User: The target is 7,8-dihydroneopterin aldolase from Alteromonadaceae.

Target sequence: MDTIYIEKLGVESLIGVYDWERHSPTSLLLDVTLGVDLQPATLSDDVTDTVDYARVAETLEEVAAQSQFELLEALAGKMIERLFNDFVTIQRVRLKVSKPGILPLAENVAIEMQRERP

Starting minibinder: QLLTDGEFQAFLGVYVPVIQEILAAMTLDELRAEKEAALEEYRNREFANAQERLTAQVLTTLFVQQILRQQLHQRREAWERRHGLHHRRRRQ

Structure prediction before any mutation:
Amino acid sequence: MDTIYIEKLGVESLIGVYDWERHSPTSLLLDVTLGVDLQPATLSDDVTDTVDYARVAETLEEVAAQSQFELLEALAGKMIERLFNDFVTIQRVRLKVSKPGILPLAENVAIEMQRERP
Amino acid sequence: QLLTDGEFQAFLGVYVPVIQEILAAMTLDELRAEKEAALEEYRNREFANAQERLTAQVLTTLFVQQILRQQLHQRREAWERRHGLHHRRRRQ
């Protein structure tokens, strides 16, 4: 099983439990690893035989922009669900959602979730 | 002298746009330096009580988050210039 990486994708979302977080979007960084079989595309040289990573990025940006979750886990779960629904060839998703700066004495705070296609 | 939630939201309404304007004039290198300076200042600061520490923590967090926002904005704009695109957001 082959892998597509999208690293440090910037998205904005209404996320978090604090009052100031409910009134303006927060910038988040996504690190996404997609498990997929790339052999068909190596044979055809056709984007329809692989996962279009530009479409993946747009999907993640859209989910973030349309979401108002309090927990990073809930947002990540929705993103993973949407990727499986919209990209039928994806067999595994690993998604790390980073919220840099939320703890000033920590370089990063992140959660990472991994799911296999049900 | 802690601010009430209403007073804090009013302060943010003034603070955030001013910071965004200042940061928009900076290069990516300057933005990185400003982040490092803000974190150093917070790390070395002594607080009279827990409430002052919490206030400073929130303001430092907001400032660093505005820096990240500006860095991402500049990366997107640089990409659009290289590819001859002027992206129009659907929500304006």
């Amino acid at each position: 099983m082959d892998t597509i990486y999208i690293e440090k994708l910037g998205v904005e979302s209404l996320i978090g439990v604090y009052d100031w977080e409910r009134h303006s979007p927060t910038s988040l960084l996504l690190d996404v690893t997609l498990g997929v079989d790339l052999q068909p595309a190596t044979l055809s040289d056709d984007v329809t035989d692989t996962v279009d990573y530009a479409r993946v990025a747009e999907t993640l940006e859209e989910v973030a922009a349309q979401s108002q979750f309090e927990l990073l886990e809930a947002l990540a779960g929705k993103m993973i669900e949407r990727l499986f629904n919209d990209f039928v060839t994806i067999q595994r998703v690993r998604l790390k959602v980073s919220k840099p700066g939320i703890l000033p004495l920590a370089e990063n705070v992140a959660i990472e979730m991994q799911r296999e296609r049900p | 002298q802690l601010l009430t939630d209403g007073e804090f939201q009013a302060f943010l309404g003034v603070y955030v746009p001013v910071i965004q304007e200042i940061l928009a004039a900076m290069t990516l290198d300057e933005l990185r330096a400003e982040k490092e300076a803000a974190l150093e200042e917070y790390r070395n600061r002594e607080f009279a009580n827990a409430q002052e520490r919490l206030t400073a923590q929130v303001l430092t967090t907001l400032f660093v988050q505005q820096i990240l926002r500006q860095q991402l904005h500049q990366r997107r704009e640089a990409w659009e210039r290289r590819h001859g695109l002027h992206h129009r957001r659907r929500r304006q």

Expert: All structures here are computer models, so every effect on binding is predicted, not measured.

User: In the binder's third helix, Arg75 hydrogen-bonds to the backbone of target Lys8. What does R75Y do?

Expert: The mutant is predicted to bind worse, and the parent stays. No reliable bound pose emerges. Arginine's long reach and hydrogen-bond donors probably suit that backbone in a way a rigid tyrosine cannot copy.

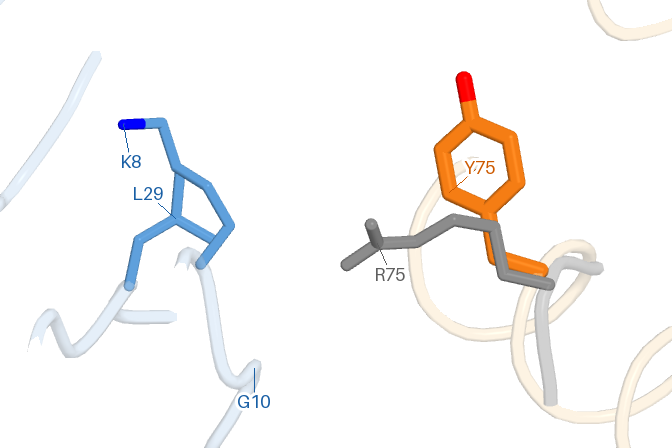
R75Y beside target Lys8, Gly10 and Leu29, with the old side chain gray, the new one orange and target residues blue. The close-ups each come from a single predicted structure, whose polar contacts are dashed; only those that persist from model to model count as bonds in the text.

User: What about D5E/L54E? Binder Asp5 lies near the like charge of target Asp19, and Leu54 has no lasting target contact.

Expert: Predicted affinity is about the same, so neither swap is kept. Glu5 preserves the negative charge near Asp19, and Glu54 finds no regular partner.

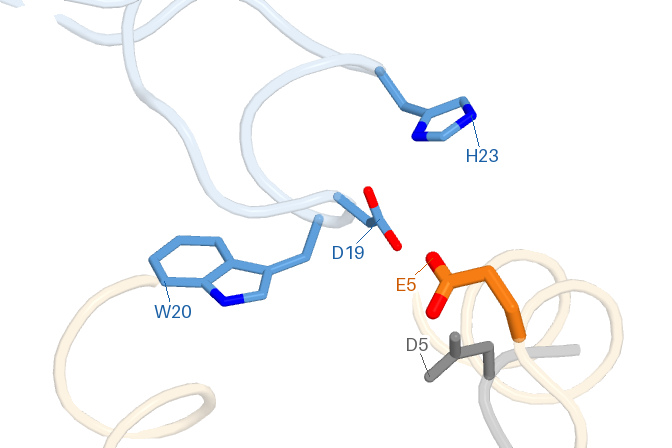
D5E with target Asp19, Trp20 and His23.

User: Binder Leu68 rests against target Ser27 and Pro100. How does L68Y fare?

Expert: It scores level with the parent, which is retained. Tyr68 keeps Pro100 and trades Ser27 for Leu29. Elsewhere, the binder's first helix gains contacts while its Leu62 leaves target Trp20. There appears to be room for a ring, but no net benefit.

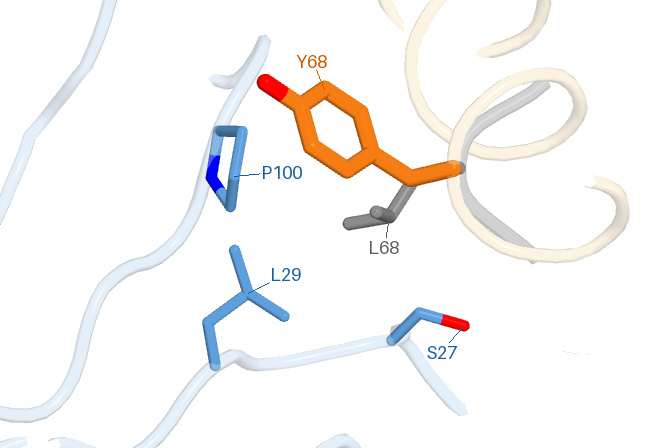
L68Y among target Ser27, Leu29 and Pro100.

User: D5Y/R75Y removes both the charge near target Asp19 and the arginine bonded to Lys8. What happens?

Expert: Predicted affinity decreases, and the pair is dropped. The pose is too uncertain to assign contacts. R75Y does the same alone, so Tyr5 evidently fails to rescue it, though its own effect is unknown.

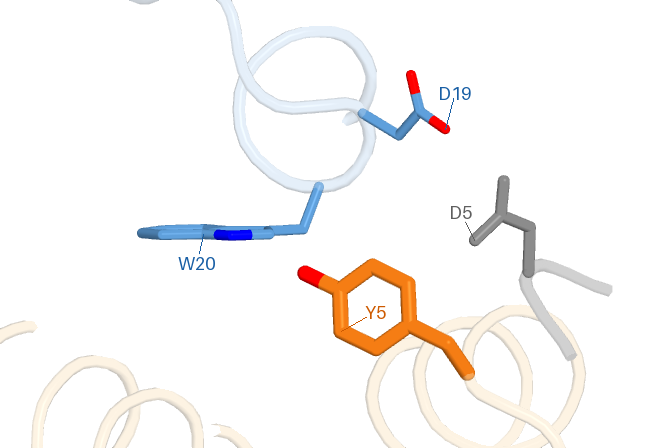
D5Y near target Asp19 and Trp20, with the mutant laid onto the parent's pose.

User: Arg91, in the binder's tail, has no stable contact with the target. Does R91E matter?

Expert: Predicted binding is essentially unchanged, and the parent stands. Glu91 is just as unengaged, which probably explains why reversing the charge does so little.

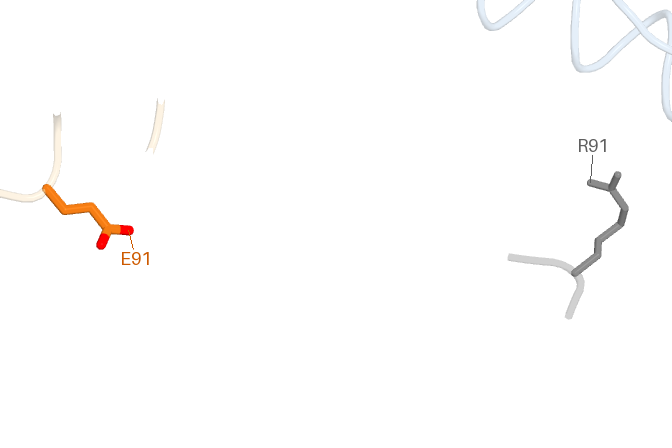
R91E, with the old binder laid onto the new pose and no target residue near enough to draw.

User: In the third helix, Gln57 lies against target Pro104, and Arg76 forms a salt bridge with target Glu61. What of Q57R/R76Y?

Expert: This pair is predicted to diminish binding and is set aside. The model cannot place the mutant with confidence. Tyrosine cannot form the salt bridge, and arginine may fit poorly beside Pro104, but either swap could be responsible.

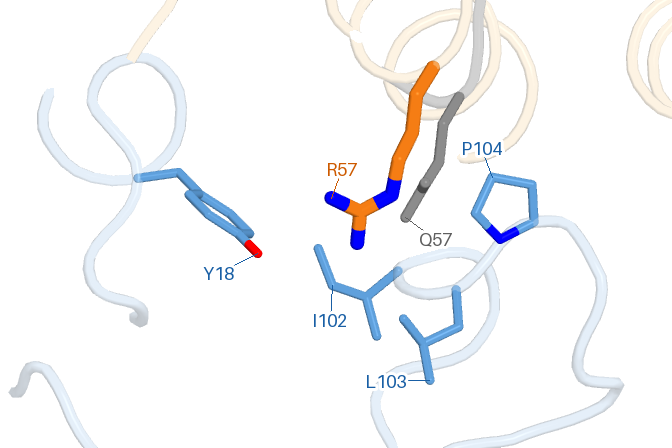
Q57R near target Tyr18, Ile102, Leu103 and Pro104.

User: Leu39, in the binder's second helix, also sits against target Pro104. How does L39V do?

Expert: Predicted affinity increases greatly, and this becomes the parent. Val39 only grazes Pro104 and Leu105, so the gain seems indirect. Binder Gln57 now hydrogen-bonds to the backbone of target Ile102, Gln20 bonds to target Ser24, and Val16 meets target Trp20. Binder Asp5 moves clear of Asp19, while Thr61 loses Ile102 and Leu62 loses Trp20. A shorter side chain may let the helices settle more favorably around the Pro104 loop.

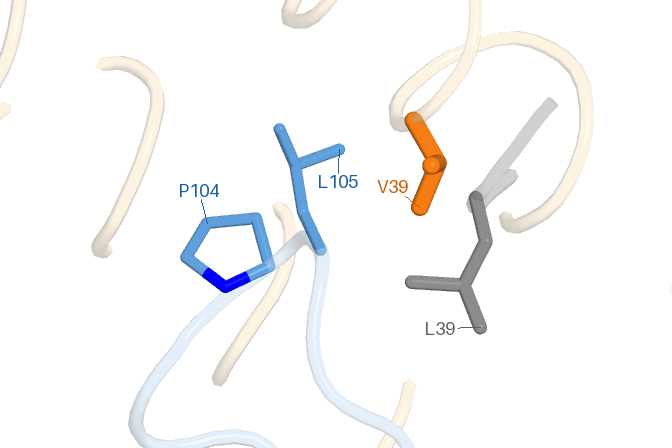
L39V beside target Pro104 and Leu105.

User: Gln57 now touches target Pro104 and bonds to Ile102, while Arg91 remains free. What does Q57H/R91N give?

Expert: The mutant is predicted to bind better, and both swaps carry forward. His57 keeps both interactions, and Asn91 has no steady partner. Binder Gln9 gains target Tyr18, Trp20 and a hydrogen bond to the Asp19 backbone, as binder Leu12 and Val16 leave Trp20. Histidine's flat, polar ring plausibly suits a proline next to exposed backbone, although the swaps are not tested separately.

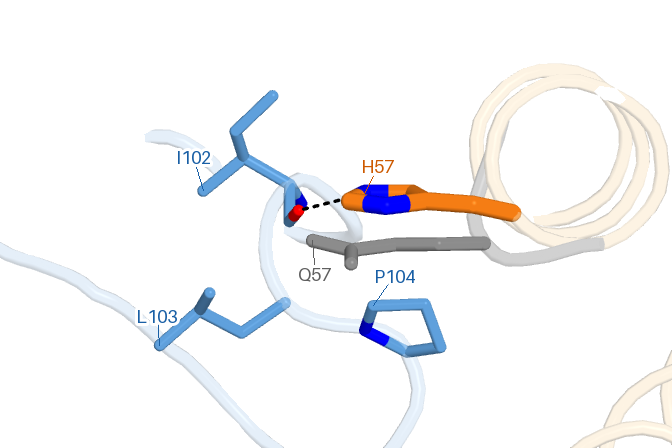
Q57H with target Ile102, Leu103 and Pro104.

User: Binder Val14 brushes target His23, and Arg69 forms a salt bridge with target Glu12. What about V14L/R69Y?

Expert: Predicted affinity hardly moves, so the parent is unchanged. Leu14 remains marginal, and Tyr69 leans on Glu12 without pairing charges. The salt bridge may be dispensable, or the new packing may compensate.

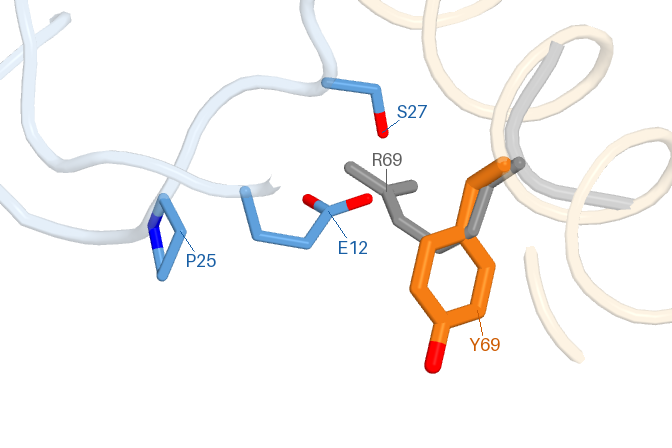
R69Y near target Glu12, Pro25 and Ser27.

User: Binder Leu72 covers target Gly10 and Leu29, and Arg90 has no regular contact. What is the result of L72K/R90H?

Expert: It is predicted to bind far worse and is discarded. Lys72 bonds to the Gly10 backbone and forms a salt bridge with target Glu61, but gives up the nonpolar packing. Binder Gln9 also loses its hold on target Tyr18, Asp19 and Trp20. With His90 unengaged, the likelier cause is putting a charge on a patch suited to leucine.

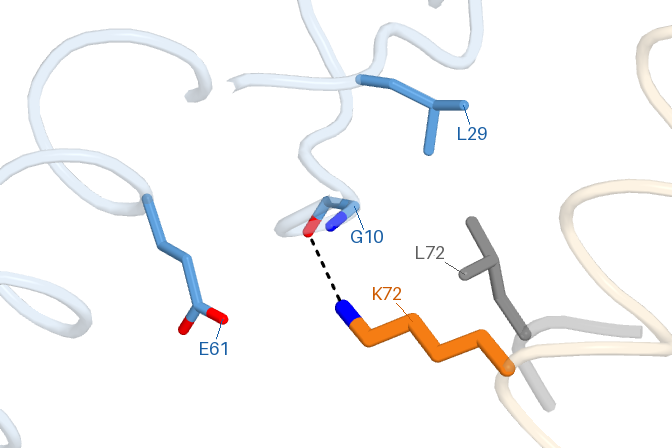
L72K with target Gly10, Leu29 and Glu61.

User: In the second helix, Tyr42 lies over target Pro104 and Leu105, and Arg43 touches Leu105. How does Y42T/R43K compare?

Expert: Predicted affinity decreases sharply, and the parent stays. Lys43 still reaches Leu105, but Thr42 has no lasting contact, and binder Gln9 again loses its partners. Threonine is probably too short to replace the ring over this nonpolar loop.

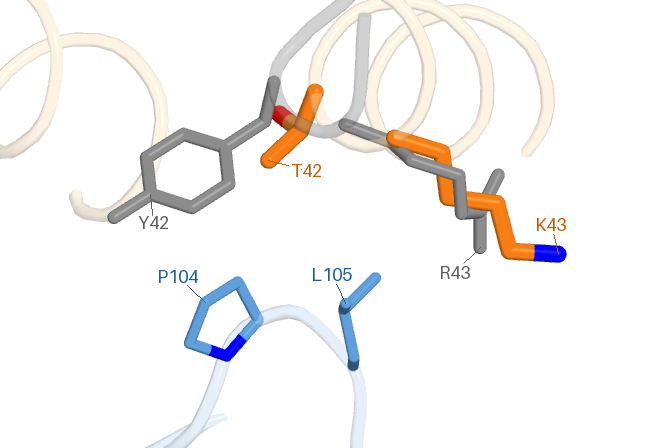
Y42T/R43K beside target Pro104 and Leu105.

User: Binder Thr61 touches target Trp20 and Gly101 and bonds to the Gly101 backbone, while Val14 skims His23. What does V14T/T61F do?

Expert: The pair is predicted to boost binding and forms the new parent. Phe61 sacrifices the hydrogen bond but packs against Trp20, Gly101 and Ile102, while Thr14 stays peripheral. The ring probably fills the nonpolar space between the two target loops more fully, though a contribution from Thr14 cannot be excluded.

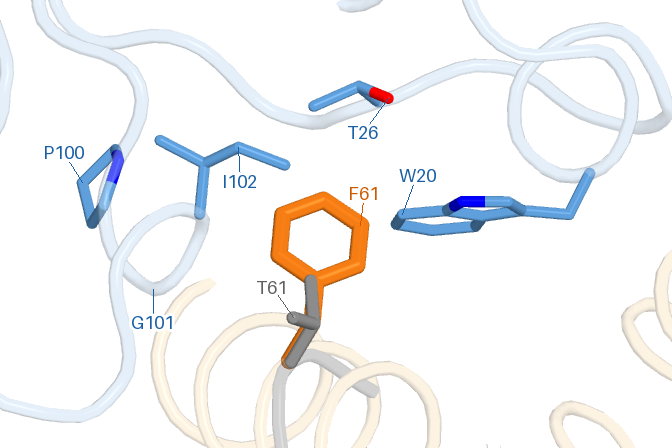
T61F among target Trp20, Thr26, Pro100, Gly101 and Ile102.

User: What about Y42R/L54M? Binder Tyr42 covers target Pro104 and Leu105, and Leu54 now just reaches Trp20.

Expert: This mutant scores below the parent and is not kept. Met54 gains packing on target Tyr18 and Trp20, but Arg42 only brushes Pro104. Binder Arg43 loses Leu105, and Gln9 loses its hydrogen bond and Trp20. A flexible, charged side chain seems a poor substitute for the tyrosine ring.

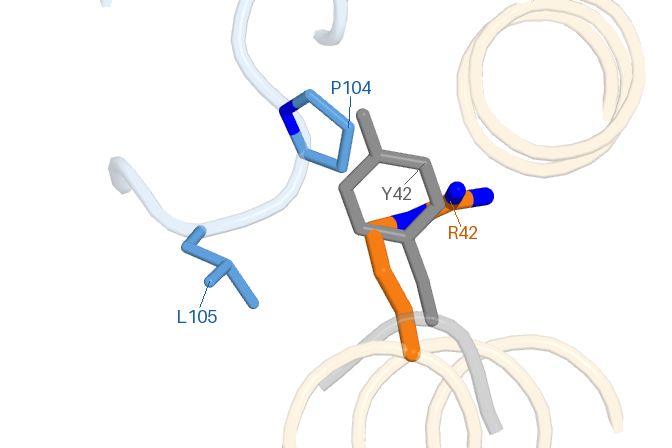
Y42R beside target Pro104 and Leu105.

User: Binder Gln9 contacts target Tyr18, Asp19 and Trp20, with a bond to the Asp19 backbone. What if it changes along with Tyr42 on the Pro104 loop, in Q9L/Y42H?

Expert: Predicted affinity decreases, so both originals remain. Leu9, whose side chain cannot hydrogen-bond, is left grazing Asp19. The smaller His42 ring keeps Pro104 but misses Leu105. Either loss could account for the decline.

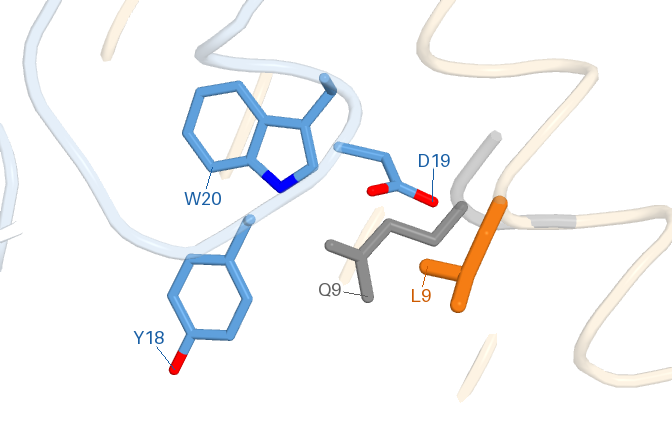
Q9L with target Tyr18, Asp19 and Trp20.

User: Binder Arg43 rests on target Leu105. How does R43A fare?

Expert: It is predicted to bind about as well, and the parent is retained. Ala43 hardly reaches Leu105, so that contact appears to contribute little. This points to Tyr42 as the more important loss in Y42T/R43K.

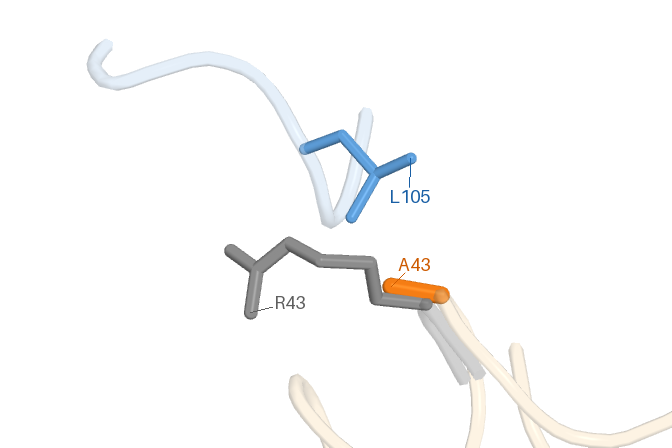
R43A beside target Leu105.

User: Q9N/A25G changes the glutamine on target Tyr18, Asp19 and Trp20, plus a first-helix alanine with no steady contact. What happens?

Expert: The mutant scores far below the parent and is dropped. Asn9 bonds to and packs against target His23 instead, and Gly25 stays unengaged. Binder Gln20 loses target Ser24, and Val64 loses Pro100. Asparagine may be too short for glutamine's role, and glycine may loosen the helix.

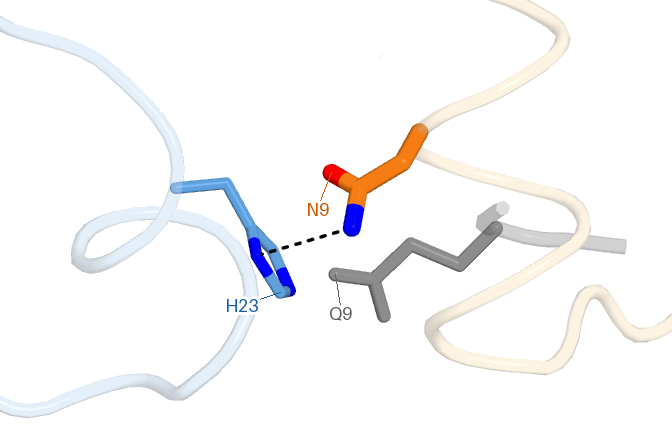
Q9N near target His23, with the old binder laid onto the new pose.

User: Binder Gly13 lightly touches target Trp20 and His23, while His57 lies on Pro104 and bonds to Ile102. What does G13S/H57W do?

Expert: It is predicted to diminish binding, so the parent stays. Ser13 packs against Trp20 and bonds to its backbone. Trp57 keeps histidine's interactions and adds packing on target Tyr18, Trp20 and Ile102. However, binder Gln9 loses Asp19 and Trp20, including its hydrogen bond. Extra bulk at either position may crowd it out.

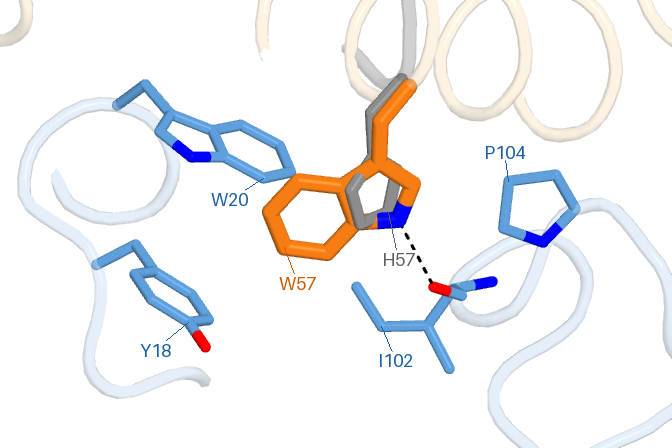
H57W among target Tyr18, Trp20, Ile102 and Pro104.

User: Which design comes out best overall?

Expert: The one carrying V14T/L39V/Q57H/T61F/R91N. It is predicted to bind far better than the start, with a confidently modeled interface.

Its sequence: QLLTDGEFQAFLGTYVPVIQEILAAMTLDELRAEKEAAVEEYRNREFANAQERLTAHVLTFLFVQQILRQQLHQRREAWERRHGLHHRRRNQ

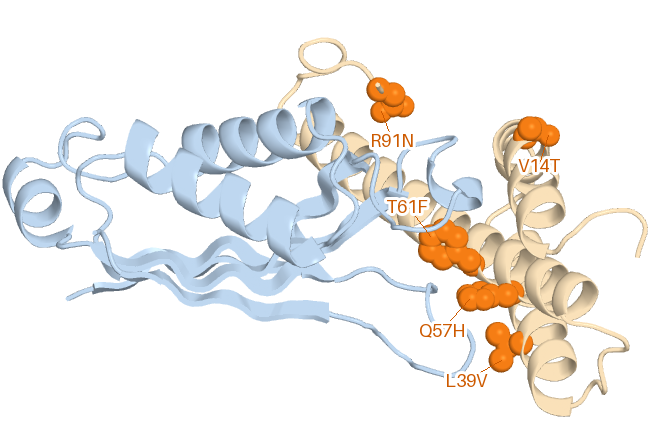
The final complex, with the target pale blue, the binder pale orange and side chains that differ from the start as orange spheres.

User: What does this target want from a binder?

Expert: The predictions favor well-fitted nonpolar packing, supported by hydrogen bonds to the target's backbone. Around the target loop from Pro100 to Leu105, they favor a short valine at binder position 39, a broad tyrosine ring at 42 and a compact, hydrogen-bonding histidine at 57. An aromatic Phe61 spans the gap from that loop to target Trp20, with binder Val58, Thr60 and Val64 packing nearby.

On either side, they favor binder Gln9 reaching the backbone of target Asp19, Leu72 covering target Gly10 and Leu29, and Arg75 reaching the backbone of target Lys8. Binder position 68 accepts leucine or tyrosine, and positions 43 and 91 also appear tolerant.

The predictions disfavor tyrosine at 75 and, on the less certain evidence of paired swaps, lysine at 72, smaller or charged residues at 42, leucine or asparagine at 9, and arginine or tryptophan at 57. Added contacts do not guarantee higher predicted affinity, particularly when they displace existing ones.